# Reading a minibinder's interface with a Streptomyces DUF3558 protein

The starting design was an 87-residue minibinder that laid its second and third helices against a DUF3558 domain-containing protein from Streptomyces. None of these binders was made or tested, so every structure and binding effect is a prediction.

Target sequence, possibly one domain of the protein: MQITSSAQPKQHWKVPVAALALFTLASGITACSTASNGETKEYKVPSSLCGTPVSGELLSPFLPPGGSVSSKTDGAAAAGIKRCEITVDEKPALTATTEWREKGERPSDVALDHQRMDMTDHESTGTYLFSGTGAVGRVDGCKNPAFKGDLFTVVETHVDSDDKAAMKKLITAYTEATRNTDNCGAR

Starting binder: GIKEARKLIKRFFKQLEKRLGKKVKKTKKGRRIRKRFRKRKRRFERRLSRRLRSKGEDDFADLEEQLQNIEVLVFVDIDEELEKEDA

Modelled complex:
């Protein structure tokens, strides 16, 4: 007769019990409302990846709490590769890449070159391939006379994540925004 | 060591080729899929060989996890090819 309506459970009276349940509910409400307050980002979340505008709301799920954020951009521009890495407290958090590939390559081909993403629980739409830890998108409609194939976007996390929905939103927005860059060229 | 990593990679691709052969029929589409697979295999083997030459044994601690991920990605490509209509 667990009074499922009250709260004296056997799970080690971890619920002991009606008054503690009320206390637990208050704690639960506080925990829900303090996801950003209990351990917060003491830095301003960036609103760009590799110089490409991306809402900070889309980046935030993949950036850990901490005191400082920075980013560095590098790559082999002559080879059609631009890479940036966002660090929090001097530790890598998120890497974004744009890269030109040969005709006929797919997001899965590109993902093979980016071994930090765990694709065990992947989803694919053809244009996008993503998991909780990474994603690849194809930037349709790009024509840059320096390159003959297709442009791809890549996002990789350095933090644990299983949030495919957040990753899908991020790669979609980053890919759409990348379409408007000089790297993409003609639309 | 390096020799053991190379054996693991060779065995992995041999087993992957067996799975490919069971899944992919000997048709025009099947030949296209096998051609794509061989291109991807060569690219991946070159990358792993460069890492083996430039890194010590400790850099291969996650090799089995990386190979599992490669298998996932290979079959993503195969499934996409199988869903295409033949020309």
């Amino acid at each position: 007769m667990q009074i499922t309506s009250s709260a004296q459970p056997k799970q080690h009276w971890k619920v002991p019990v009606a008054a503690l349940a009320l206390f637990t509910l208050a704690s639960g409400i506080t925990a829900c409302s303090t996801a950003s307050n209990g351990e917060t980002k003491e830095y301003k979340v960036p609103s760009s990846l590799c110089g490409t505008p991306v809402s900070g709301e889309l980046l935030s799920p993949f950036l850990p709490p901490g005191g400082s954020v920075s980013s560095k951009t590098d790559g082999a521009a002559a080879a059609g590769i631009k890479r940036c890495e966002i660090t929090v407290d001097e530790k890598p958090a998120l890497t974004a890449t744009t890269e030109w590939r040969e005709k006929g390559e797919r997001p899965s081909d590109v993902a093979l070159d980016h071994q930090r993403m765990d694709m065990t629980d992947h989803e694919s739409t053809g244009t996008y391939l993503f998991s909780g830890t990474g994603a690849v998108g194809r930037v349709d409609g790009c024509k840059n006379p320096a390159f003959k194939g297709d442009l791809f976007t890549v996002v990789e996390t350095h933090v644990d994540s299983d949030d495919k929905a957040a990753m899908k939103k991020l790669i979609t927005a980053y890919t759409e925004a990348t379409r408007n860059t000089d790297n993409c060229g003609a639309r | 060591g390096i020799k053991e990593a190379r054996k693991l990679i060779k065995r992995f691709f041999k087993q992957l080729e067996k799975r490919l052969g069971k899944k992919v029929k000997k048709t025009k589409k099947g030949r296209r899929i096998r051609k794509r697979f061989r291109k991807r295999k060569r690219r991946f083997e070159r990358r792993l060989s460069r890492r083996l030459r430039s890194k010590g044994e400790d850099d291969f601690a996650d090799l089995e996890e990386q190979l599992q991920n490669i298998e996932v990605l290979v079959f993503v490509d195969i499934d996409e090819e199988l869903e295409k209509e033949d020309a």

Helix 2 of the binder presented basic side chains to the target's acids: R36 and R40 paired with D109, K39 with E102, R43 with E105, and R47 with D113. On helix 3, I70, V72, L73 and V76 covered a patch around target L112, M119 and H122, while N69 hydrogen-bonded to the target backbone. Farther along, binder D77, E80 and E81 surrounded target R106.

Each candidate was made from, and compared with, the parent sequence, meaning the best design up to that point. Residues numbered above 100 belong to the target, and all others named here belong to the binder.

## The middle of helices 2 and 3

Carrying R43→N and V72→L, the binder was predicted to bind far more weakly than the parent sequence. R43 had formed a salt bridge with target E105, and V72 had rested against M119 and H122. Asparagine removes the charge and leucine needs more room, so either could have hurt. The candidate could not be placed reliably on the target, leaving the cause open, and it was dropped.

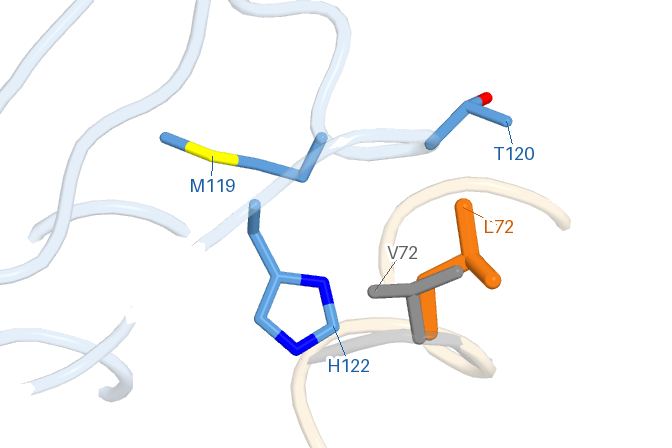
V72→L beside target M119, T120 and H122, with the old side chain gray, the new one orange and target residues blue. These views use one predicted model apiece and draw its polar contacts as dashes; the discussion ignores those that don't recur across predictions.

What Q66→M did, basically, was reduce predicted binding. On helix 3, glutamine had only grazed target Q115, whereas methionine settled against it. Elsewhere, however, K39 lost its salt bridge to E102, N69 its packing against M119, and L73 its contact with S108. These losses may have outweighed the local gain, and the parent sequence stayed.

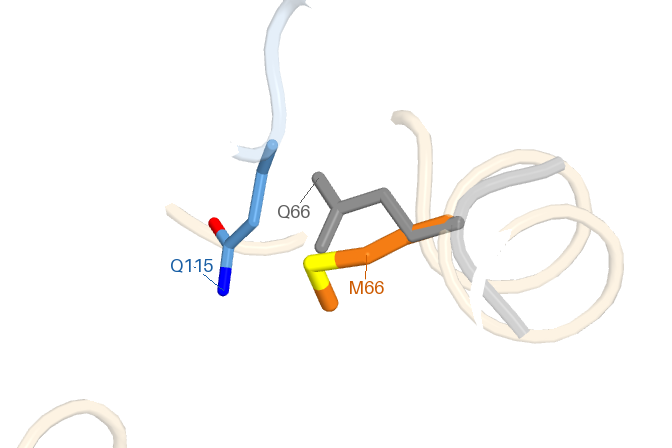
Q66→M beside target Q115.

Once R43→P and R47→N were introduced, the modelled interaction weakened greatly. The arginines had paired with target E105 and D113. Neither replacement is charged, and proline also tends to break a helix. With no dependable bound structure, the blame could not be divided, and both mutations were discarded.

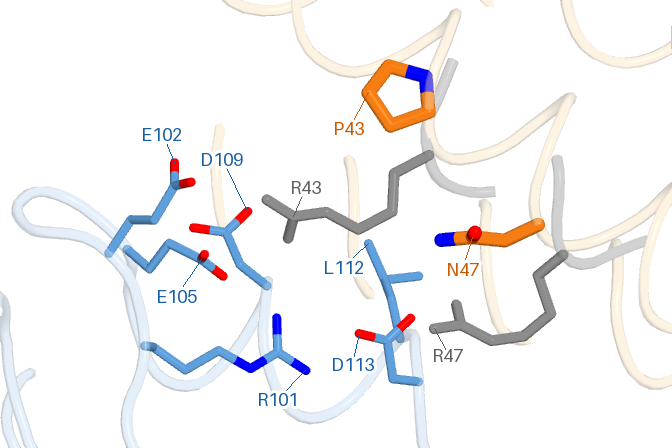
R43→P and R47→N among target residues including E105, D109 and D113.

## The two ends of the interface

The variant with R36→H and K84→Y seemed, in the prediction, to bind less strongly than the parent sequence. R36 had paired with target D109 and hydrogen-bonded to the backbone of G104. Both it and the loop residue K84 had sat near the like charge of R106, but any relief from that repulsion was apparently insufficient. The new placement was too uncertain to read, and neither mutation was kept.

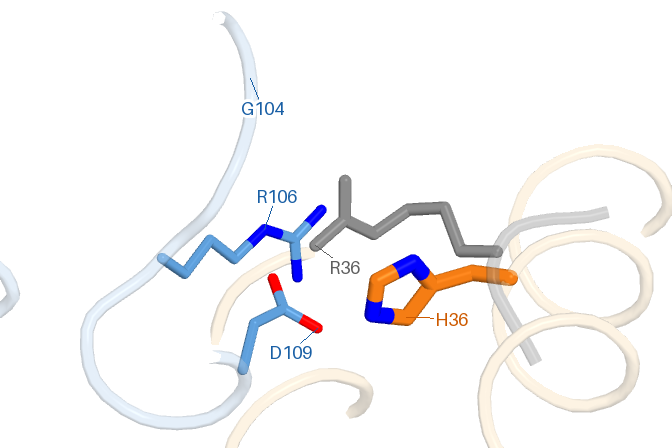
R36→H near target G104, R106 and D109.

Owing to E65→R, the complex was predicted to strengthen. The glutamate on helix 3 had made no lasting target contact, but arginine hydrogen-bonded to the backbone of Q115, and binder N69 gained a hydrogen bond to the same residue. Arginine's reach and donor groups probably suited this target loop, enough to offset packing lost by R40 and L73 at S108 and by N69 at M119. This candidate became the parent sequence.

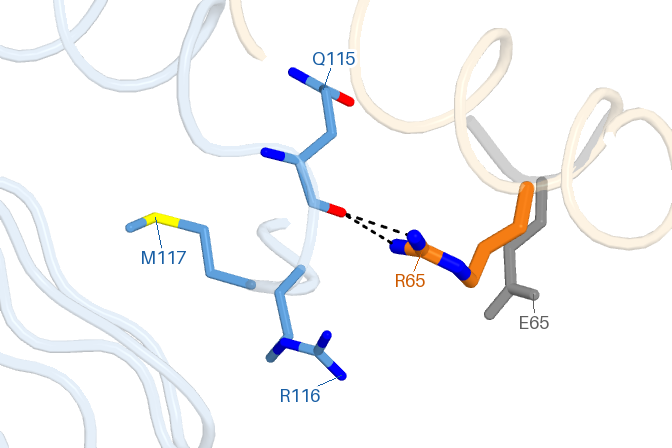
E65→R beside target Q115, R116 and M117.

When introduced into this binder, R36→H alone impaired predicted binding. The salt bridge to target D109 disappeared, and the shorter, mostly neutral histidine only brushed R106 and D109. Attraction to D109 thus seemed to matter more than repulsion from R106, and arginine was retained.

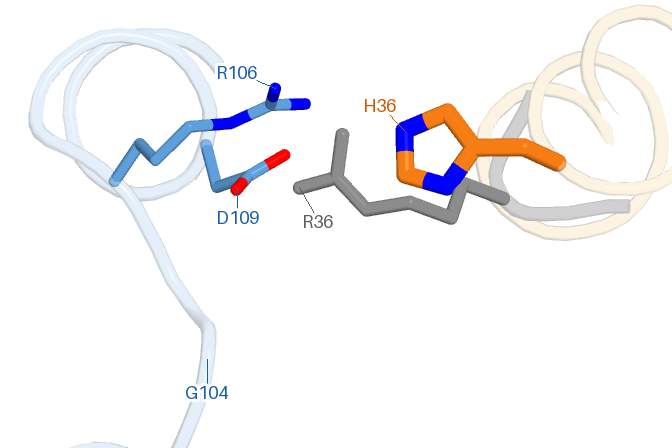
R36→H with target G104, R106 and D109.

Carrying R36→L and E81→W, the candidate was expected to be a weaker binder than the parent sequence. The salt bridges from R36 to target D109 and from E81 to R106 were gone, and neither hydrophobic replacement stayed in touch with the target. Binder D77 gained contacts with R106 and S108, apparently without compensating. Either mutation could have been responsible, and both were dropped.

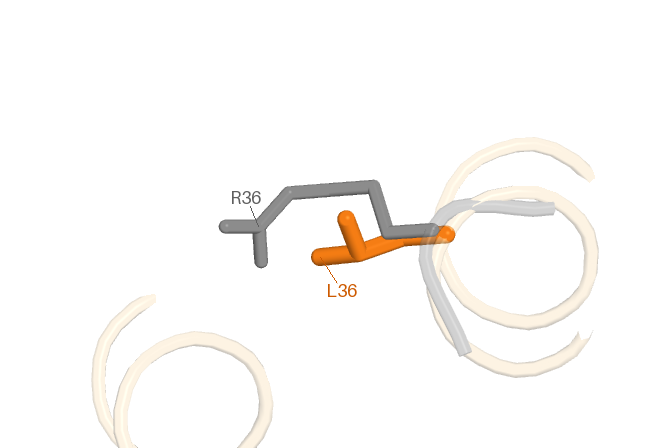
R36→L, with the old binder laid onto the new pose and no target residue close enough to draw.

## Around target L112 and D113

What Q68→R and I70→F did together was boost computed binding. On helix 3, phenylalanine lay against target L112 as isoleucine had, perhaps covering it more fully with its broad ring. Q68 had skimmed T120, while R68 found no stable partner in this model. Binder R43 also gained a salt bridge to D113. Neither mutation could be credited alone, and both were carried forward.

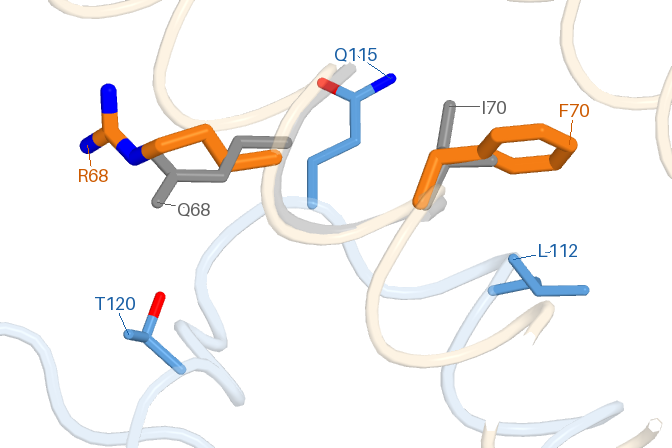
I70→F and Q68→R near target L112, Q115 and T120.

Once R47→K was introduced, the predicted interaction persisted at about the same strength. Lysine preserved the salt bridge to target D113 but gave up arginine's hydrogen bond to the L112 backbone and its packing against Q115. This suggested that the position did not strictly need arginine, although without a gain the parent sequence stayed as it was.

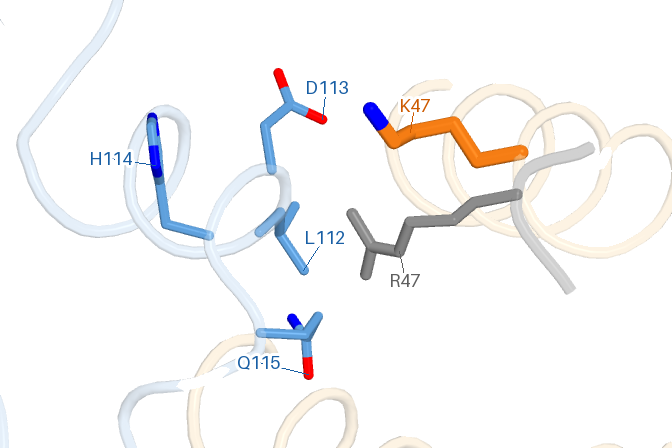
R47→K beside target L112, D113, H114 and Q115.

## The flanks of the hydrophobic patch and a binder loop

The E81→A variant appeared, as modelled, to bind less strongly than the parent sequence. Glutamate had lain against target R106 and formed a salt bridge with it, whereas alanine hardly reached it. Length and negative charge probably both mattered at this end of helix 3, and E81 was kept.

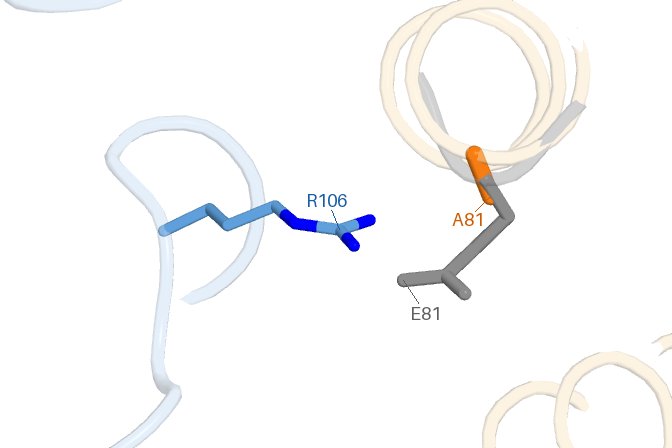
E81→A beside target R106.

Owing to R47→Y and V72→Y, the modelled complex weakened sharply. Y47 still leaned on target Q115 but lost the salt bridge to D113 and the hydrogen bond to L112. Y72 met T120 instead of M119, and binder E80 lost its salt bridge to R106, although D77 gained a hydrogen bond to S108. One or both bulky rings may have shifted how the helices sat, and the pair was rejected.

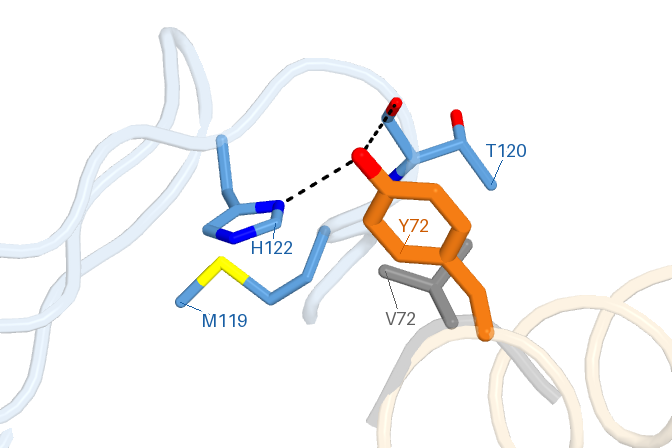
V72→Y near target M119, T120 and H122.

When introduced into the loop between helices 2 and 3, D58→L improved predicted binding. Neither aspartate nor leucine made a sustained target contact, and the only interface change was the loss of the salt bridge from binder R47 to D113. The contacts did not explain the gain. The mutation joined the parent sequence.

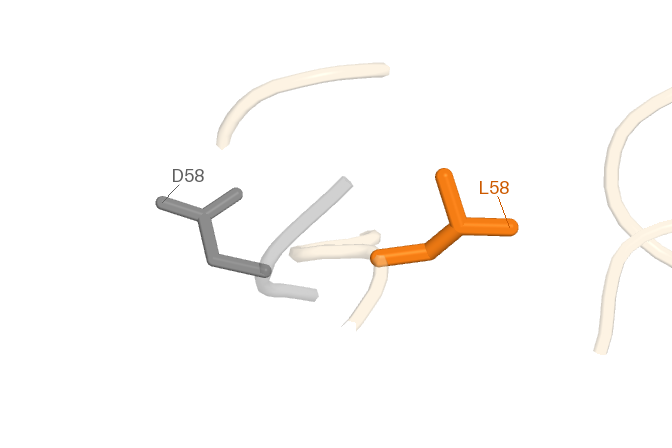
D58→L, with the old binder overlaid on the new pose and no target residue near enough to show.

Carrying E81→W, the binder was predicted to be weaker than the parent sequence. Tryptophan did not hold on to target R106, and neighbouring binder E80 also lost its packing there, while D77 gained a hydrogen bond to S108. Since small and large neutral replacements had both fared worse, the missing charge was the likely cause. Glutamate stayed.

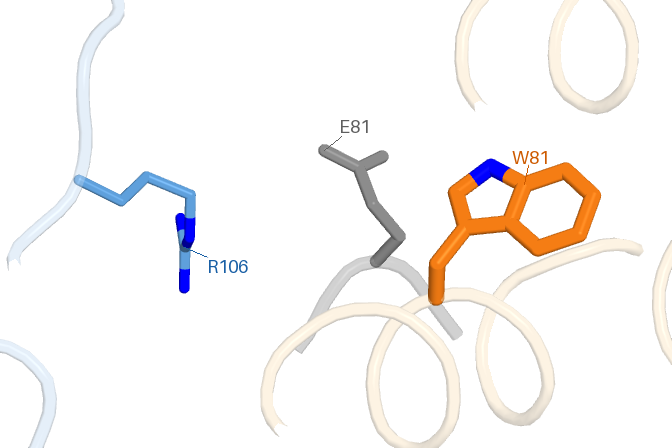
E81→W beside target R106.

## Along the target from D109 to Q115

What R47→Q and Q66→M did, in essence, was raise predicted affinity. Q47 kept arginine's hydrogen bond to the target L112 backbone and added hydrogen bonds to D113 and Q115, as an amide able to donate and accept can. M66 nestled against Q115, which glutamine had scarcely touched. Binder R43 and F44 closed onto L112 and R65 onto D118, while L73 left M119.

Both mutations were carried forward. Q66→M alone had been unfavorable earlier, so either Q47 outweighed its cost or the changed surroundings suited methionine better.

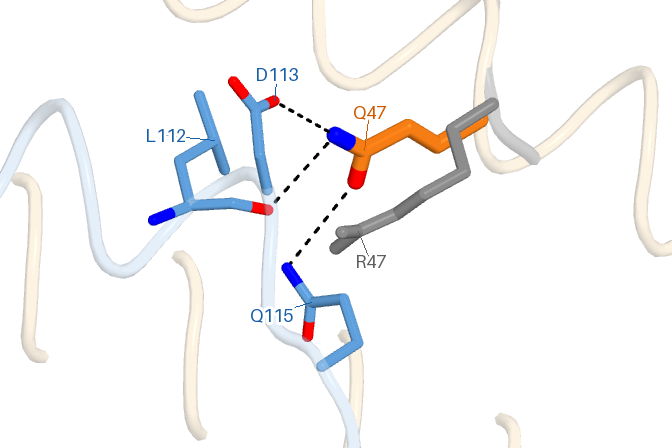
R47→Q beside target L112, D113 and Q115, with the old binder laid onto the new pose.

Once R36→H was introduced into this parent sequence, the computed interaction weakened. Histidine hydrogen-bonded to target D109, but arginine's salt bridge and its packing against R106 were lost, as was the packing of binder E80 on R106. A hydrogen bond was apparently a poor substitute for the charge pair, and the mutation was discarded.

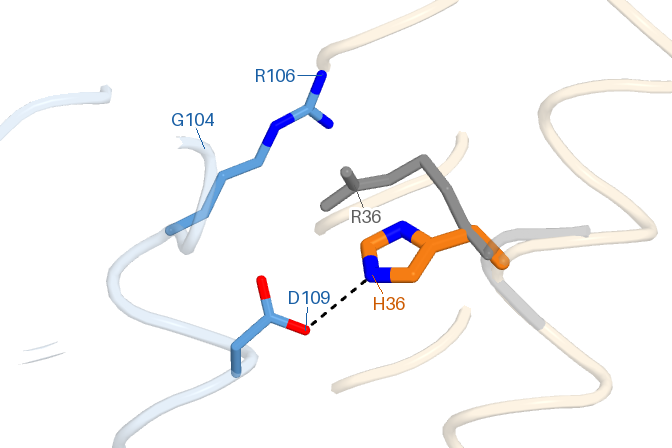
R36→H alongside target G104, R106 and D109.

## The whole interface

The best design carried R47→Q, D58→L, E65→R, Q66→M, Q68→R and I70→F. It was predicted to bind far better than the starting design, with a confidently modelled interface in which binder R68 now paired with target D118.

Final binder: GIKEARKLIKRFFKQLEKRLGKKVKKTKKGRRIRKRFRKRKRRFERQLSRRLRSKGELDFADLERMLRNFEVLVFVDIDEELEKEDA

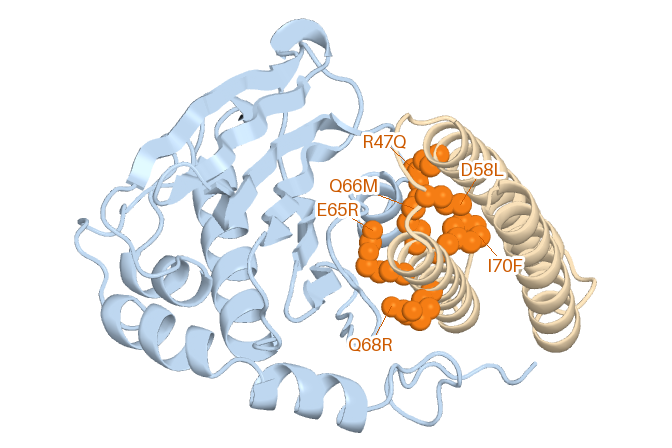
The final complex, with the target pale blue, the binder pale orange and side chains that differ from the start as orange spheres.

The predictions favored a hydrophobic centre, with binder F44, F70 and L73 on target L112, V72 on M119 and H122, and V76 on S108 and H122. Beside it they favored complementary charges: R36 and R40 at target D109, R43 at D113, and D77, E80 and E81 around R106. Of these, only R36 and E81 were probed by single mutations.

Around the target loop from Q115 to M119, the models favored hydrogen-bond donors at binder positions 47, 65 and 69, accompanied by M66 and R68. They also preferred leucine at 58, for no visible reason. They argued against histidine at 36 and neutral residues at 81. Less certainly, because the mutations came in pairs, they warned against leucine at 36, replacing R43, enlarging V72 and placing tyrosine at 47.